Mutating a minibinder against the Fulvivirga molybdopterin synthase catalytic subunit

The binder covered the N-terminal strand of the Fulvivirga molybdopterin synthase catalytic subunit, the loop following it, and a neighboring helix rich in acidic residues. In the starting model, the first strand of the 74-residue minibinder paired with that target strand, while its second and third strands met the helix. All structures were computed, and each mutation's effect was judged from the predicted interface rather than measured.

Target sequence: MIKITELPLSPEDVMSTVYDNDAGAVNVYVGTAKVYNQDKKVVRLEYEVDIDQAIEVIEKIIEEMKDKWPVHHVTIHHRSGVLTLGEVEVVIAVSAIEAKESFAACEYAVEALRKADVIKKNEIYAEGEELHK

Starting binder: GSSSRVRDVLAFSFKDDEELARKALKLLSANPKFKGIDFEVKQSKSTGKWFLIASSDKDLSDVMKEFEAILKSL

Residues belong to the binder unless marked as the target's. Each design was made from the current lead, initially the starting binder, and replaced it only by ranking better.

1. The first mutation was R to G at position 7, in the first strand, where the arginine lay against target E6 and shared a backbone hydrogen bond with it. The design ranked worse. Glycine lost that bond and only grazed target I4, T5 and E6, perhaps because its flexibility loosened the strand pairing.

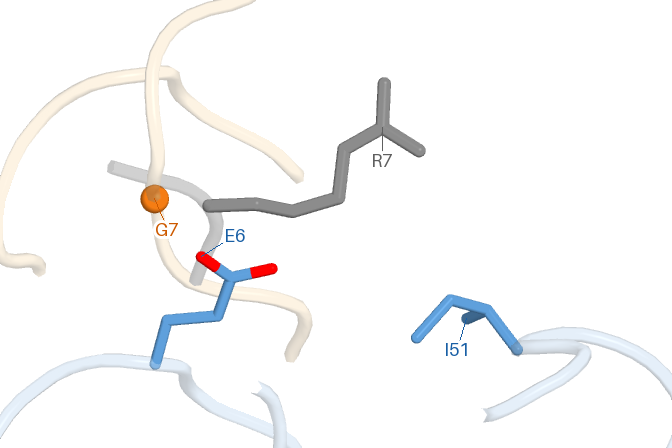
R to G at position 7 near target E6 and I51, with the old side chain gray, the new one orange and target residues blue. Throughout, dashed lines are the polar contacts of just the one model drawn; the text counts only contacts that most of the models share.

2. V to F at position 6 enlarged a loop residue that just brushed target E6. The ranking was essentially unchanged. Phenylalanine made equally little contact there, and gains and losses around target E59 may have offset each other.

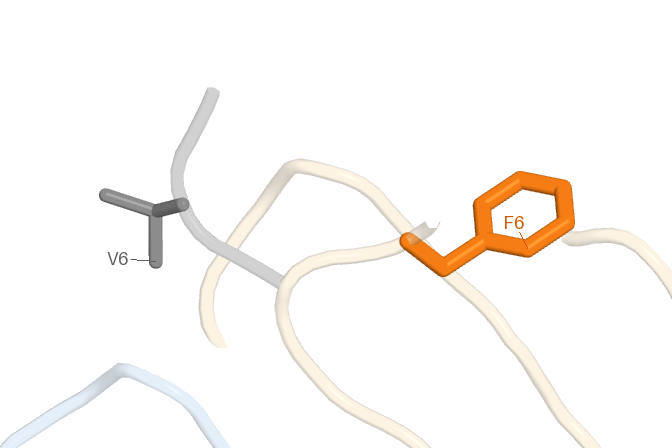
V to F at position 6, with the old binder laid onto the new pose.

3. The same valine, at the fringe of target E6, was changed again with V to L at position 6. This was predicted to diminish binding. Leucine reached target L7, and the contacts did not explain the decline.

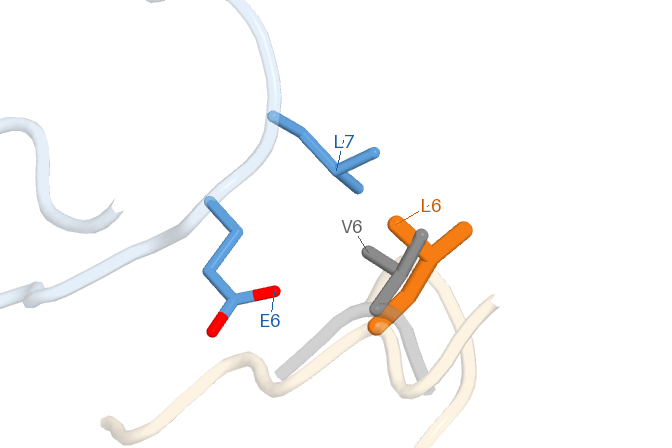
V to L at position 6, beside target E6 and L7.

4. E to M at position 68 replaced a glutamate in the second helix that scarcely met target M1 and T17. The design ranked better and became the current lead. Methionine settled against target T17, suggesting that a flexible nonpolar side chain suited this uncharged patch better than a carboxylate.

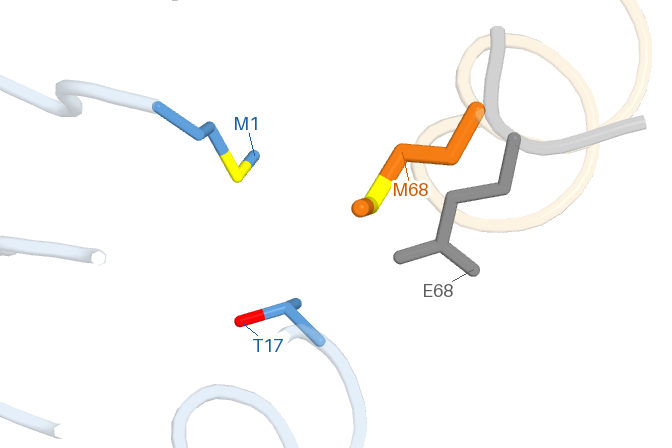
E to M at position 68, with target M1 and T17.

5. In the first strand, D to A at position 8 replaced an aspartate that formed a salt bridge with target K3. Predicted binding was greatly diminished. Alanine rested on target T5, and D59 paired with target K3 instead. A salt bridge from that loop was apparently no substitute for one from the strand.

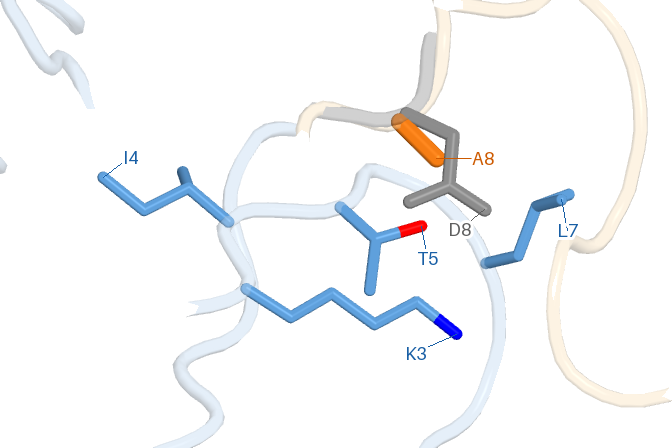
D to A at position 8, among target K3, I4, T5 and L7.

6. This design combined R to P at position 7, K to N at position 49 and K to Y at position 58. R7 had backbone hydrogen bonds to target T5 and E6 and a salt bridge to the latter, K49 leaned on target E63, and K58 skimmed target L7. The combination ranked far worse. P7 lost the arginine's bonds, N49 hydrogen-bonded to target E59, and Y58 stayed peripheral. Proline lacks an amide hydrogen and plausibly disrupted strand pairing, though its effect was not isolated.

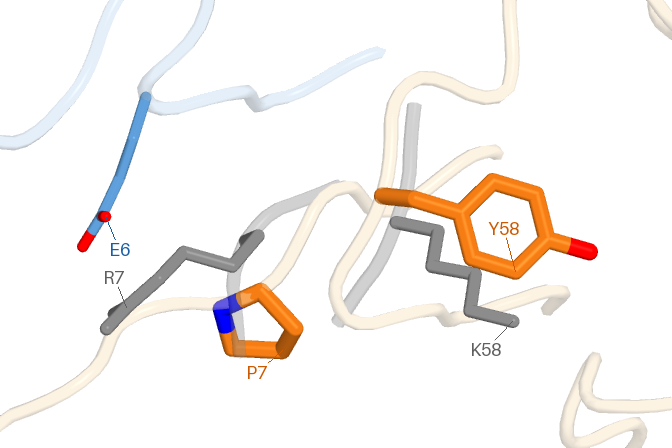
R to P at position 7 and K to Y at position 58, with target E6.

7. S to R at position 13 lengthened a first-strand residue that had no consistent target contact. The mutation was predicted to boost binding and joined M68 in the current lead. Arginine formed salt bridges with target E59 and E63 and lay against target I62. Pairing with the acidic helix probably outweighed repulsion from nearby target K66.

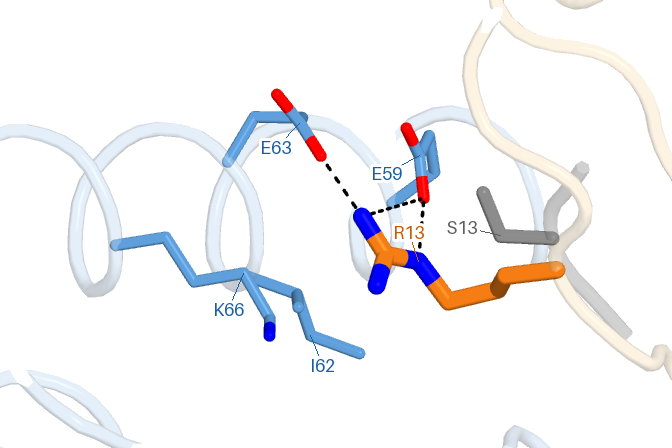
S to R at position 13, with target E59, I62, E63 and K66.

8. S to A at position 73 altered a second-helix residue with no lasting hold on the target. The design ranked level with the current lead. Alanine also stayed out of the interface, which likely explained the indifference.

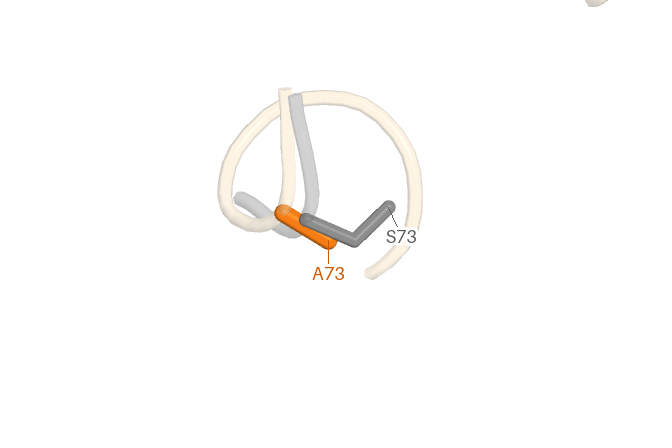
S to A at position 73, with no target residue close enough to draw.

9. The loop serine changed by S to A at position 46 had hydrogen-bonded to target E56 through both its backbone and its hydroxyl. Predicted binding hardly moved. Alanine kept the backbone bond, so the hydroxyl appeared dispensable.

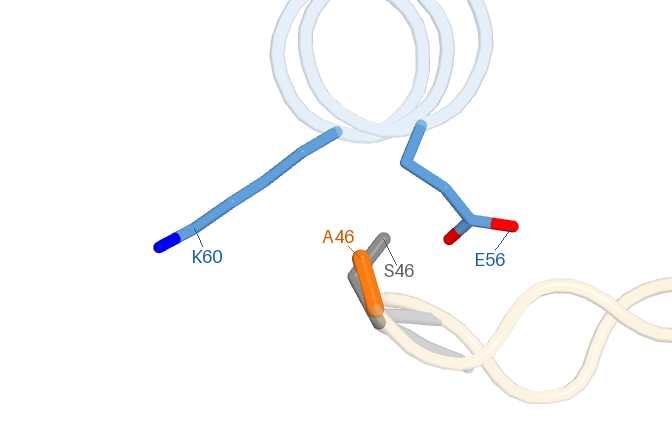
S to A at position 46, beside target E56 and K60.

10. S to R at position 46, F to W at position 51 and D to H at position 59 were made together. The old residues touched target E56, E59 and L7, respectively. This design ranked far below the current lead. R46 lost the hydrogen bonds and lay against target E56, V57 and K60, W51 added contact with target I2, and H59 remained on target L7. Losing the backbone bond and placing a positive charge beside target K60 may have hurt, but no single mutation could be blamed.

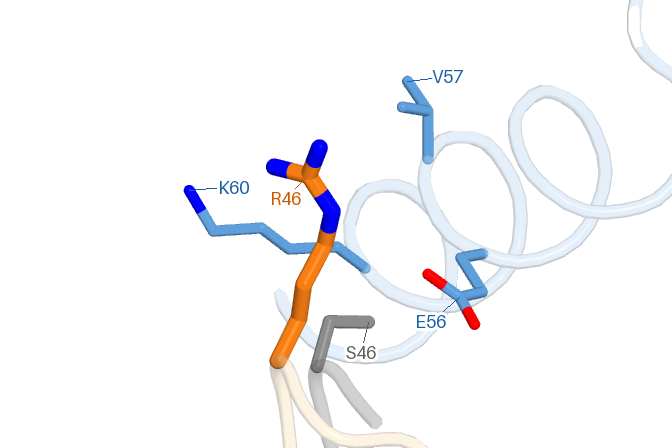
S to R at position 46, with target E56, V57 and K60.

11. L to I at position 10 reshaped a first-strand side chain resting on target M1 and K3. The ranking stayed about the same. Isoleucine kept both partners, suggesting that either branching pattern fitted.

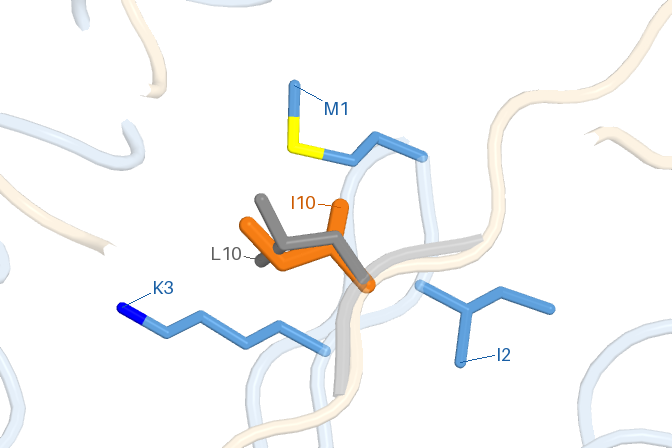
L to I at position 10, alongside target M1, I2 and K3.

12. D to L at position 8 exchanged the aspartate that paired with target K3 and touched target L7. The result ranked far worse. Leucine lay against target K3 and T5 without a salt bridge, and S61 lost its hydrogen bond to target K3. Together with the alanine result, this implied that nonpolar contact could not replace the carboxylate.

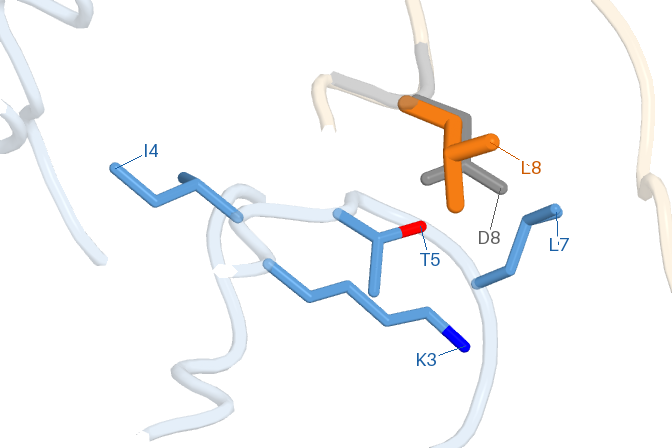
D to L at position 8, among target K3, I4, T5 and L7.

13. V to A at position 9 trimmed a residue that touched target I51 and shared a backbone hydrogen bond with target I4. There was little change in predicted binding. Alanine kept the bond, while V6 took up contact with target I51, possibly compensating for the smaller side chain.

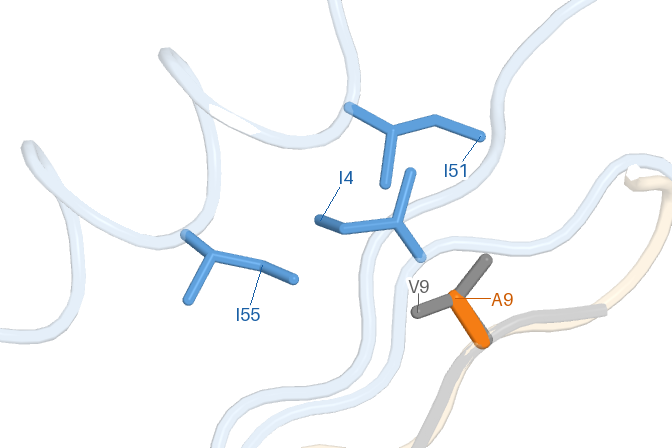
V to A at position 9, with target I4, I51 and I55.

14. T to E at position 47 replaced a loop threonine that hydrogen-bonded to target E59 and nestled among target E59, K60 and E63. The mutation was predicted to diminish binding. Glutamate retained only a glancing contact with target K60, probably because the surrounding acidic residues repelled it. The hydrogen bond from S44 to target E56 also disappeared.

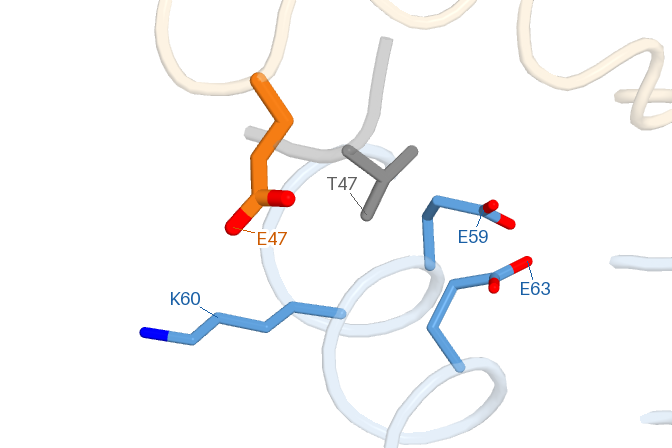
T to E at position 47, near target E59, K60 and E63.

15. K to R at position 42, F to L at position 51 and V to A at position 63 came as a set. K42 formed a salt bridge with target D52, F51 sat against target E59, and V63 had no regular target partner. Ranking better, this design became the current lead. R42 and L51 kept those partners, and A63 stayed clear of the target. Elsewhere, A11 traded contact with target I55 for target I2, and S46 met target K60. A subtle resettling may have helped, but the mutations' contributions could not be separated.

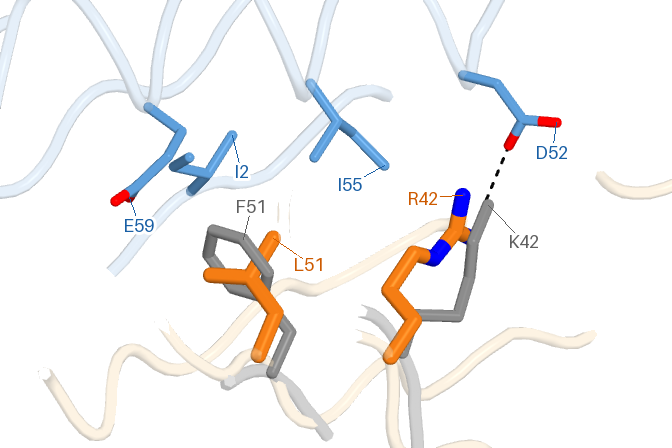
F to L at position 51 and K to R at position 42, with target I2, D52, I55 and E59.

16. A to N at position 11 changed an alanine that sat against target I2 and paired with its backbone. The design ranked worse than the current lead. Asparagine kept both interactions and reached target I55, but a polar amide was probably ill suited to a place between isoleucines.

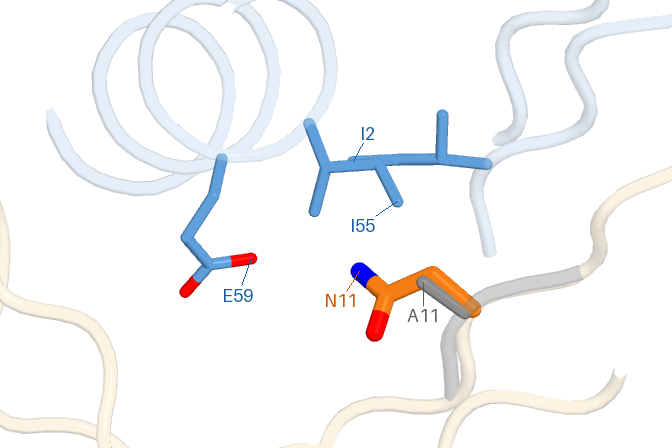
A to N at position 11, with target I2, I55 and E59.

Design 15 was the best overall and ranked far better than the start, with a confidently predicted interface. It carried S to R at position 13, K to R at position 42, F to L at position 51, V to A at position 63 and E to M at position 68.

Final binder: GSSSRVRDVLAFRFKDDEELARKALKLLSANPKFKGIDFEVRQSKSTGKWLLIASSDKDLSDAMKEFMAILKSL

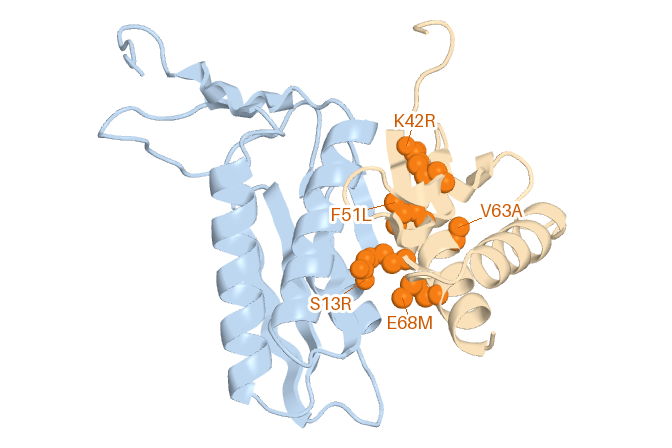
The final complex, with the target pale blue, the binder pale orange and side chains that differ from the start as orange spheres.

Against this target, the predictions favored a regular strand whose backbone at positions 7, 9 and 11 paired with target E6, I4 and I2. Along it, they preferred arginine at 7, aspartate at 8 opposite target K3, a branched nonpolar residue at 10 and alanine at 11, while 9 tolerated valine or alanine. The target's acidic helix was best met by arginine at 13, a positive residue at 42, a backbone hydrogen bond from a small residue at 46, and threonine at 47. Methionine at 68 suited the patch at target M1 and T17. The predictions disfavored glycine at 7, leucine at 6, nonpolar residues at 8, asparagine at 11 and glutamate at 47. Proline at 7 and arginine at 46 were also suspect, although each appeared only alongside other mutations.